The target was a bacterial MerR family transcriptional regulator.

Target sequence: MTQRRLSKAVGIGTASRLTDVEVHTLRYWEDEFGGLLDPIRTEGGQRRYRPEDIDLIERIKGLLRDEMLTIPGARRRLVEEAQAA

Starting binder sequence: SNMSEEEVKKGLEALAKEFKELKESAKKYSKEELKKKLREIASGIAPLQYQAAKLPKKARAKLDKKADELRIELFKFKKEIEQ

Here is the predicted structure of the unmutated complex.
């Protein structure tokens, strides 16, 4: 199954609707989870979220809202998960 | 719009108050209802931390500590529910 990264990328408004995470929160998470959540930027500076970025946003949501981790704790968990893959 | 340090602090205190009230009335709810209400409270923290991130470094640090403390208390209660 072939996946085309750019053809499936969505803007921040669509990402917000898909994940039920507010736009300002997505911007904040980009800053706090830098190196992990790194959306593409258009020439105009607009964020584009690939399917893997959407999946990561859902994972961050679960770590912070369901598991109640602190931001540093959630970042550590994500790094550990990435290394175990 | 930007929030002041005091406005962010009061926002976090309001979430803490919602949590206290939830704990005091916990017997009214199923475990699943409690988890949902905890998720709703937790979902309010990051927007306030976004506002805190716009403030001077010392103010941000104090507010982030307060936010972390609230998440820890939510976590402890969630673990109690799951027992």
């Amino acid at each position: 199954m072939t996946q085309r990264r750019l053809s499936k990328a969505v803007g921040i408004g669509t990402a917000s609707r898909l994940t039920d995470v507010e736009v300002h929160t997505l911007r904040y998470w980009e800053d706090e989870f830098g190196g992990l959540l790194d959306p593409i930027r258009t020439e105009g500076g607009q964020r584009r979220y690939r399917p893997e970025d959407i999946d990561l946003i859902e994972r961050i949501k679960g770590l912070l809202r369901d598991e109640m981790l602190t931001i540093p704790g959630a970042r550590r968990r994500l790094v550990e998960e990435a290394q175990a893959a | 719009s930007n929030m002041s340090e005091e406005e962010v602090k009061k926002g976090l205190e309001a979430l803490a108050k919602e949590f206290k009230e939830l704990k005091e009335s916990a017997k009214k709810y199923s475990k699943e209802e409690l988890k949902k209400k905890l998720r709703e409270i937790a979902s309010g923290i990051a927007p306030l931390q976004y506002q805190a991130a716009k403030l001077p470094k010392k103010a941000r640090a104090k507010l982030d500590k307060k936010a972390d403390e609230l998440r820890i208390e939510l976590f402890k209660f969630k673990k109690e529910i799951e027992q």

All structures and binding changes here came from computer predictions of the interface, and none was measured.

The first round put phenylalanine in place of the binder's Leu38, a helix 2 residue that only grazed the target's Met68. In simulations of the complex, the variant was predicted to bind less favorably than the parent sequence (the best design so far, here the starting one). It had no reliable pose to inspect, but a rigid ring may have been too bulky for the spot.

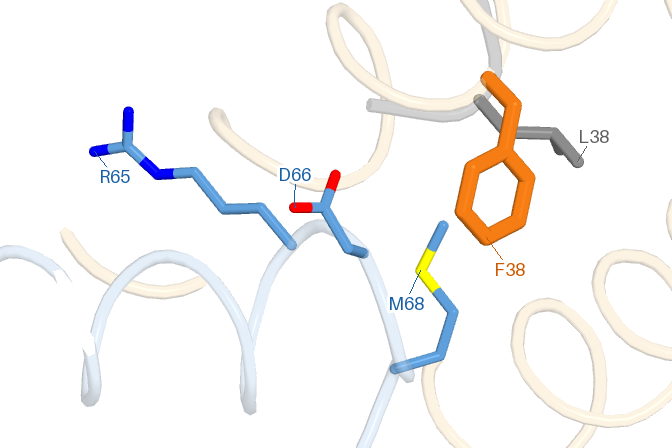
Phenylalanine (orange) in place of Leu38 (gray), laid onto the parent's pose, with target Arg65, Asp66 and Met68 (blue). In every panel, a dashed line is a polar contact in that particular model; only those that persist from model to model count as bonds in the text.

Next came asparagine in place of Gln49, which lay further along binder helix 2 against the target's Tyr28. This binder was predicted to bind more weakly than the parent sequence. Its placement was uncertain. Asparagine keeps the amide but is a carbon shorter, so it may have fallen short of the ring.

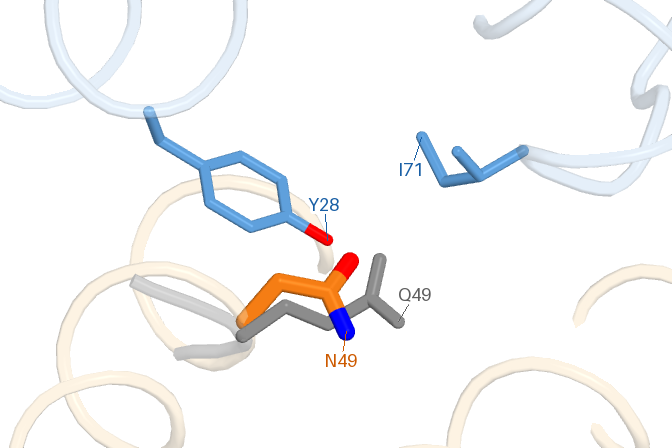
Asparagine in place of Gln49, with target Tyr28 and Ile71.

The same contact with target Tyr28 was probed with leucine in place of Gln49. Relative to the parent sequence, this weakened the modelled association. No trustworthy complex emerged. Leucine often suits an aromatic neighbor, so glutamine's reach or polar tip perhaps mattered more than hydrophobicity.

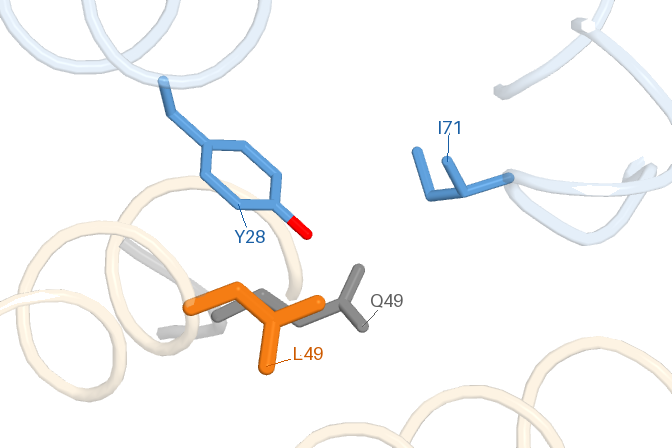
Leucine in place of Gln49, with target Tyr28 and Ile71.

Another round tried glutamate in place of Gln49, again opposite target Tyr28. Under this substitution the predicted affinity dropped, and the pose was unresolved. Glutamate has nearly glutamine's shape but carries a charge. Together, the three variants suggested that the site preferred a neutral amide at glutamine's length, so the parent kept Gln49.

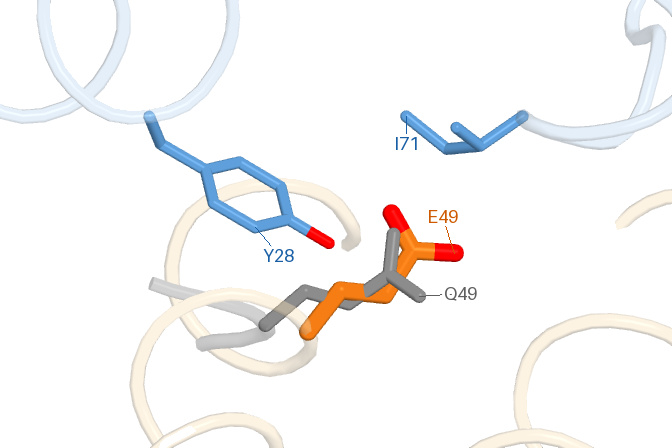
Glutamate in place of Gln49, with target Tyr28 and Ile71.

Back at the binder's light contact with target Met68, tyrosine went in place of Leu38. For this binder, the change was computed to hinder binding. The model could not place it with confidence. As with phenylalanine, a stiff aromatic ring probably fitted poorly, and the added hydroxyl offered no rescue.

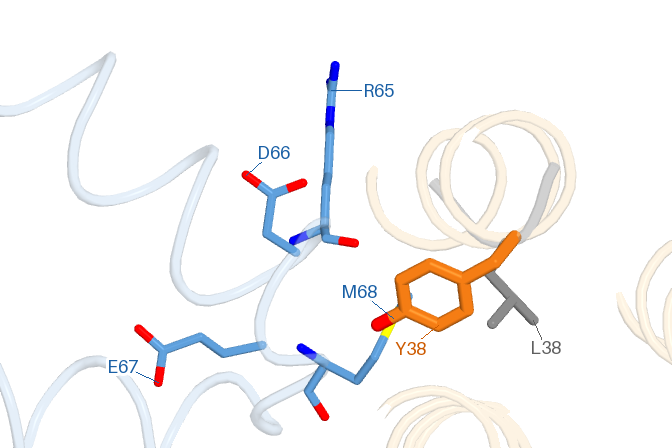
Tyrosine in place of Leu38, laid onto the parent's pose, with target Arg65, Asp66, Glu67 and Met68.

Arginine was then tried in place of Ala42, whose methyl group on binder helix 2 nestled against the target's Arg65 and Met68. The modelled complex was less favorable than that of the parent sequence. There was no dependable pose, though crowding was a plausible cause, as was bringing a positive charge up to the target's own arginine.

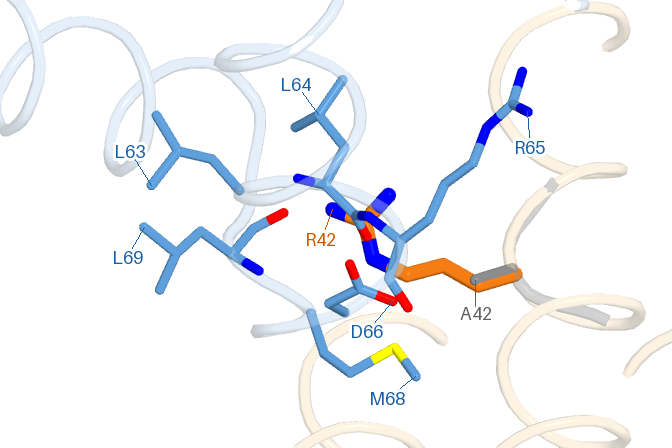
Arginine in place of Ala42, laid onto the parent's pose, with target residues including Leu64, Arg65, Asp66 and Met68.

On binder helix 3, proline went in place of Arg71, which brushed the target's Leu64 and the stretch from Met68 to Ile71. Predicted binding came out weaker than the parent's. No clear binding mode was found. Proline lacks the backbone NH that a helix uses for hydrogen bonding, so it probably distorted the helix as well as removing a long polar side chain.

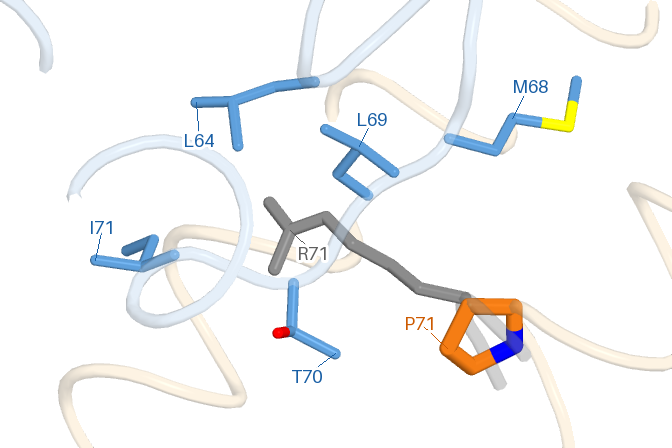
Proline in place of Arg71, with target Leu64, Met68, Leu69, Thr70 and Ile71.

The following round used tryptophan in place of Leu74, a binder helix 3 residue resting on the target's Met68. Compared with the parent sequence, it loosened the predicted association. The complex could not be modelled reliably. With several binder side chains already gathered around that methionine, there may have been no room for an indole.

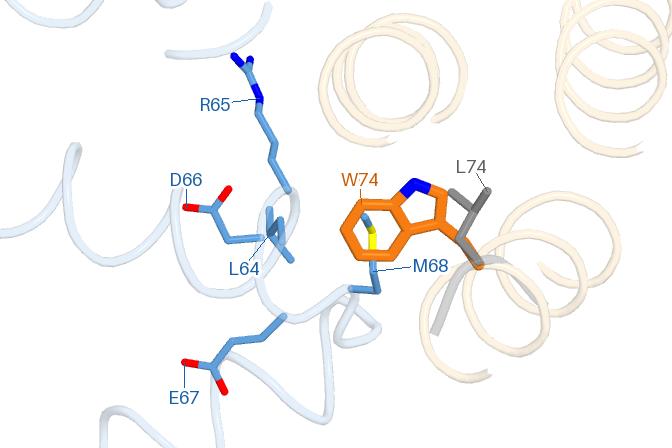
Tryptophan in place of Leu74, laid onto the parent's pose, with target Leu64 through Met68.

Tyrosine in place of Arg60 altered a binder helix 3 position that formed a salt bridge with the target's Glu32. The computed affinity moved downward, and the pose was left in doubt. A neutral tyrosine cannot supply the partner charge, so losing the ion pair was the simplest explanation.

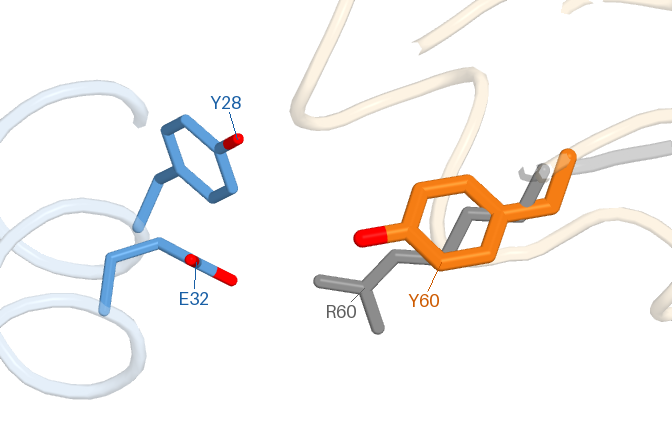
Tyrosine in place of Arg60, with target Tyr28 and Glu32.

Then came methionine in place of Phe75, another binder helix 3 residue lying against target Met68. This was roughly binding-neutral in the prediction, and the parent sequence stayed as it was. The new methionine made the same contact, which suggested that the position needed a sizeable nonpolar group, though not necessarily a ring.

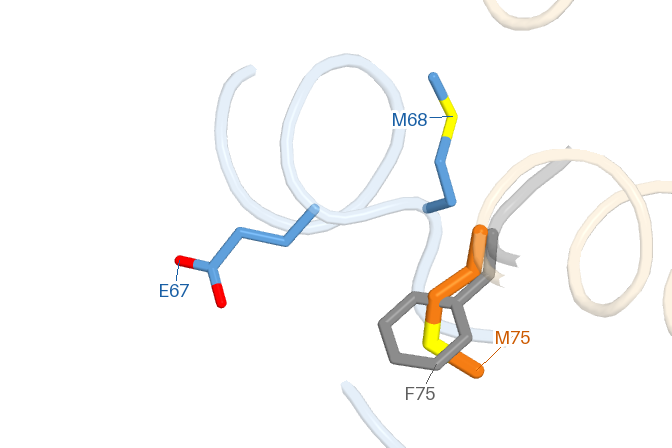
Methionine in place of Phe75, with target Glu67 and Met68.

Lysine was placed at binder helix 2 in place of Tyr50, which leaned on the target's His24 and Tyr28. This variant was computed to bind less favorably than the parent sequence. It gave no convincing pose. A thin, charged chain was presumably a poor substitute for a broad ring among the target's aromatic side chains.

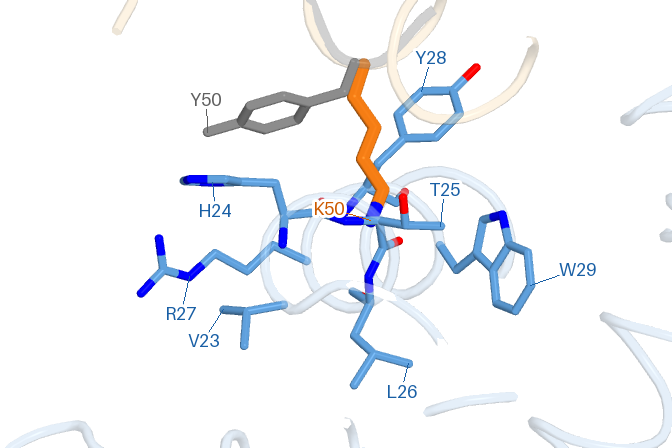
Lysine in place of Tyr50, laid onto the parent's pose, with target Val23 through Trp29, including His24 and Tyr28.

Leucine in place of Ser43 changed a binder helix 2 residue that sat against the target's Arg65. The resulting binder was expected to bind more weakly than the parent. Its position on the target was uncertain. Leucine adds bulk and removes a hydroxyl, and either could have been unwelcome beside a charged guanidinium group.

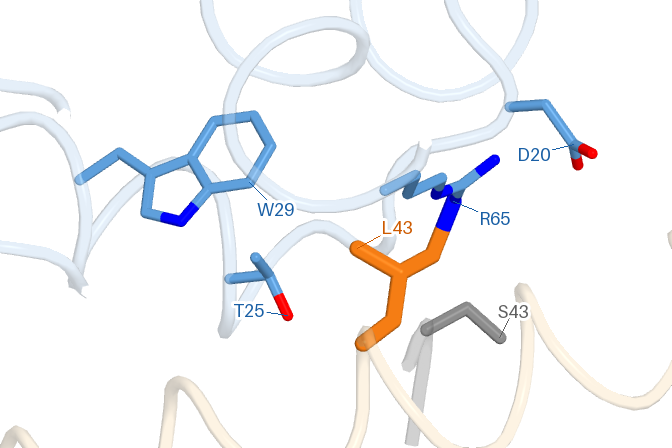
Leucine in place of Ser43, with target Asp20, Thr25, Trp29 and Arg65.

The next substitution was glutamate in place of Ala46, on binder helix 2, where the alanine made only glancing contact with the target's Thr25, Tyr28 and Trp29. Relative to the parent sequence, it greatly strengthened the predicted association, and this variant became the new parent.

The glutamate settled against target Thr25, Trp29 and Arg65 and formed a salt bridge with that arginine. It probably filled space that alanine had left empty while delivering a complementary charge. Elsewhere, binder Ala53 came to rest on target Tyr28. Binder Arg39 also ended up near the target's Lys61 and Arg65, a meeting of like charges that the gains apparently outweighed.

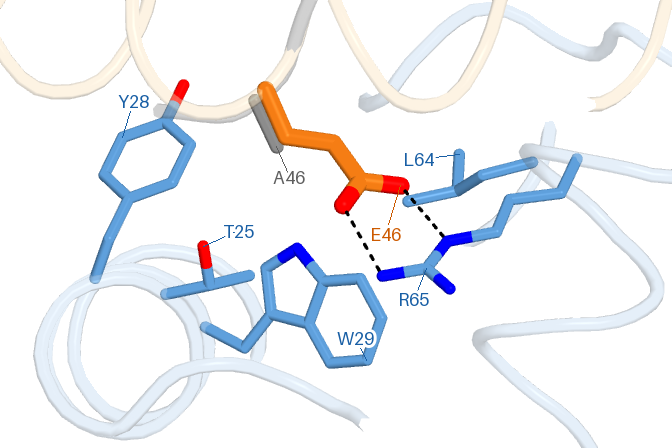
Glutamate in place of Ala46, with target Thr25, Tyr28, Trp29, Leu64 and Arg65.

With Glu46 carried forward, leucine was tried in place of binder Arg71. In this parent, the arginine donated a hydrogen bond to the backbone of target Leu64 and lay against target Thr70. The predicted affinity fell steeply.

Leucine touched target Met68 instead, and binder Arg39 no longer sat close to the target's positive charges, but neither change compensated. The likely problem was that leucine, like proline before it, had no long polar arm to offer the target's exposed backbone carbonyls.

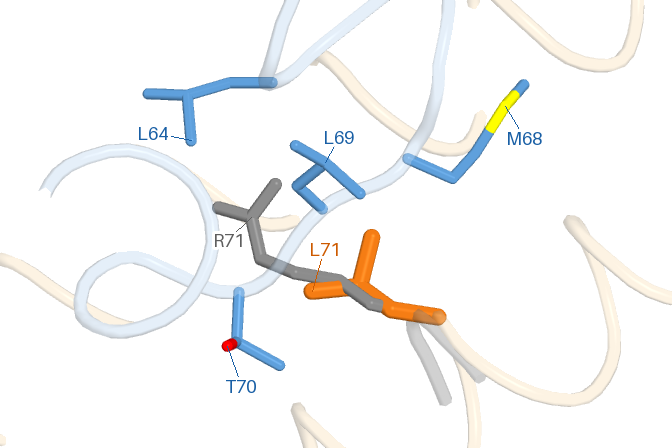
Leucine in place of Arg71, with target Leu64, Met68, Leu69 and Thr70.

Methionine then went in place of binder Leu38, still only skimming target Met68. The substitution was predicted to help binding, and it joined Glu46 in the parent sequence.

Met38 made full contact with target Met68, and binder Phe75 gained contact with target Leu69. Binder Lys78 came off Met68, while Glu46 stopped packing against target Arg65 but kept the salt bridge. A slim, flexible chain could probably reach in where rigid rings could not, although the rings had been tested before Glu46 was present.

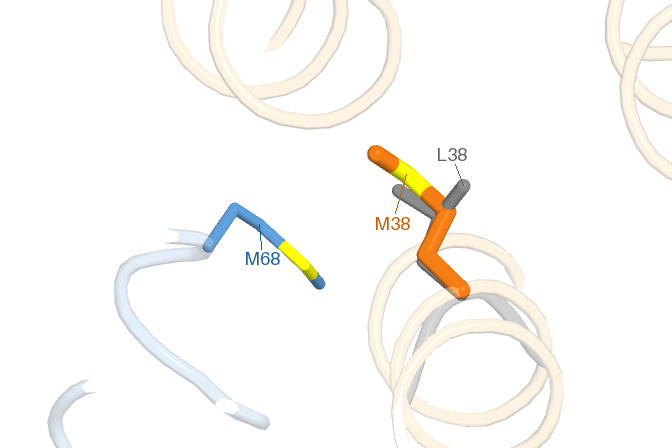
Methionine in place of Leu38, with target Met68.

Proline in place of Glu46 replaced the binder side chain that touched target Thr25 and Trp29 and paired with target Arg65. The predicted complex was far less favorable than the parent's, so Glu46 stayed. No credible pose was obtained. The substitution removed the charge and probably kinked helix 2 too, and this variant could not separate the two effects.

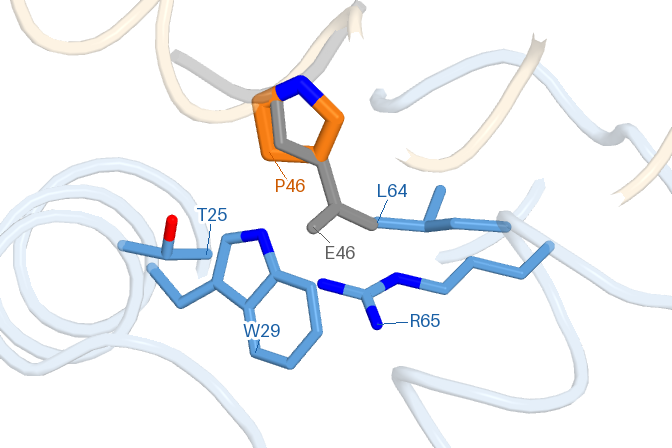
Proline in place of Glu46, with target Thr25, Trp29, Leu64 and Arg65.

Threonine was tried in place of binder Ser43, the residue resting on target Arg65. This binder was predicted to bind more strongly than the parent sequence and took over from it, carrying Met38, Thr43 and Glu46.

Threonine kept the packing and added a hydrogen bond to the arginine. Its extra methyl may have held the hydroxyl in a useful orientation. Set beside the leucine result, this pointed to a site suited to a small side chain with a hydroxyl.

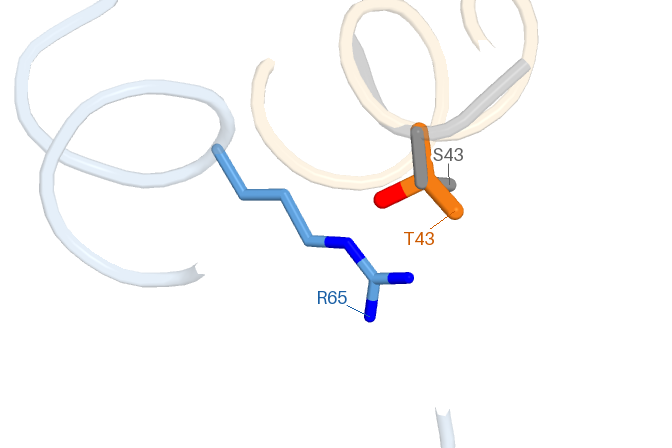
Threonine in place of Ser43, with target Arg65.

Lysine went in place of binder Arg71, whose contact in the current parent was with target Thr70. The modelled association hardly changed, and the arginine was retained.

Lysine hydrogen-bonded to the backbone of target Leu64 and Leu69 and lay against target Met68. Meanwhile, binder Thr43 lost its hydrogen bond to target Arg65, and binder Glu46 slipped off target Trp29. Those gains and losses may have cancelled. Unlike leucine and proline, lysine preserved a long, positively charged hydrogen-bond donor, which seemed to be what this position required.

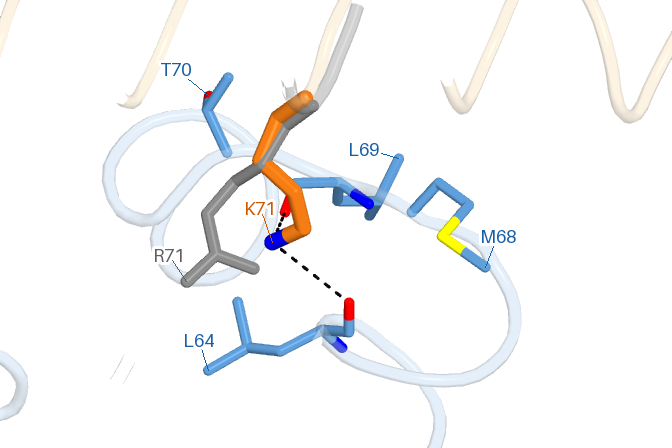
Lysine in place of Arg71, with target Leu64, Met68, Leu69 and Thr70.

Glycine in place of Asp68 removed a binder helix 3 side chain that touched the target's Thr70. The computed affinity stayed about level, and the substitution was not carried forward. Glycine barely reached the threonine, which suggested that the aspartate's contact had contributed little.

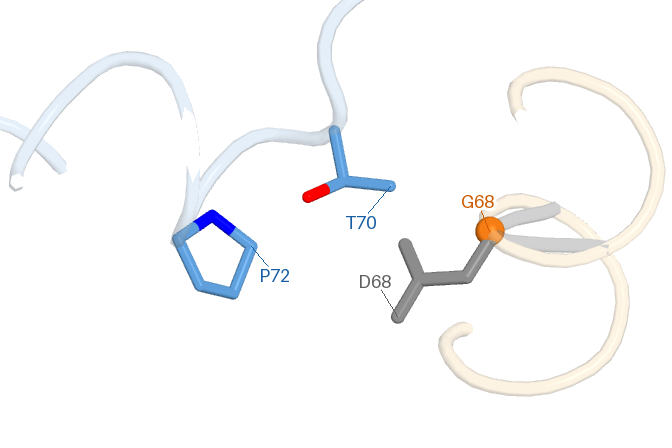
Glycine in place of Asp68, with target Thr70 and Pro72.

The best design overall combined methionine in place of Leu38, threonine in place of Ser43 and glutamate in place of Ala46, all on binder helix 2. It was predicted to bind far better than the starting design, with a confidently modelled interface.

Final binder sequence: SNMSEEEVKKGLEALAKEFKELKESAKKYSKEELKKKMREIATGIEPLQYQAAKLPKKARAKLDKKADELRIELFKFKKEIEQ

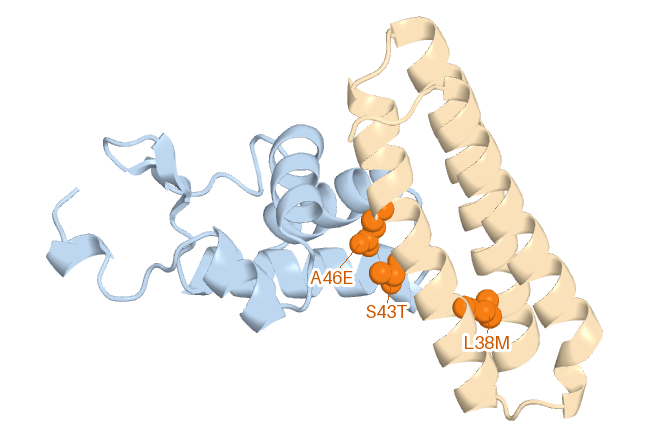
The whole final complex, with the target in pale blue, the binder in pale orange and the side chains that differ from the start as orange spheres.

Above all, the predictions favored a binder that complemented the target's Arg65. Glutamate at binder position 46 paired with it while covering target Thr25 and Trp29, and gave the largest predicted gain. Threonine at binder position 43 added a hydrogen bond to the same arginine. The target's acidic residues were met by binder arginines, Glu32 by Arg60 and Asp66 by Arg39, though only the former pairing was tested.

Around the target's Met68, the predictions favored nonpolar side chains of the right size: methionine at binder position 38, alanine at 42, leucine at 74, and phenylalanine or methionine at 75. The neighboring target loop was best served by arginine or lysine at binder position 71, whereas binder position 68 tolerated losing its side chain. At the target's His24 and Tyr28, the preferred partners were binder Tyr50 against both rings and Gln49 against the tyrosine.

The changes to avoid, by these predictions, were aromatic rings at binder position 38, oversized side chains at 42, 43 or 74, and proline within either contacting helix. The predictions also disfavored giving up the amide or the length of binder Gln49, the ring of Tyr50, or the positive charge at 60 or 71.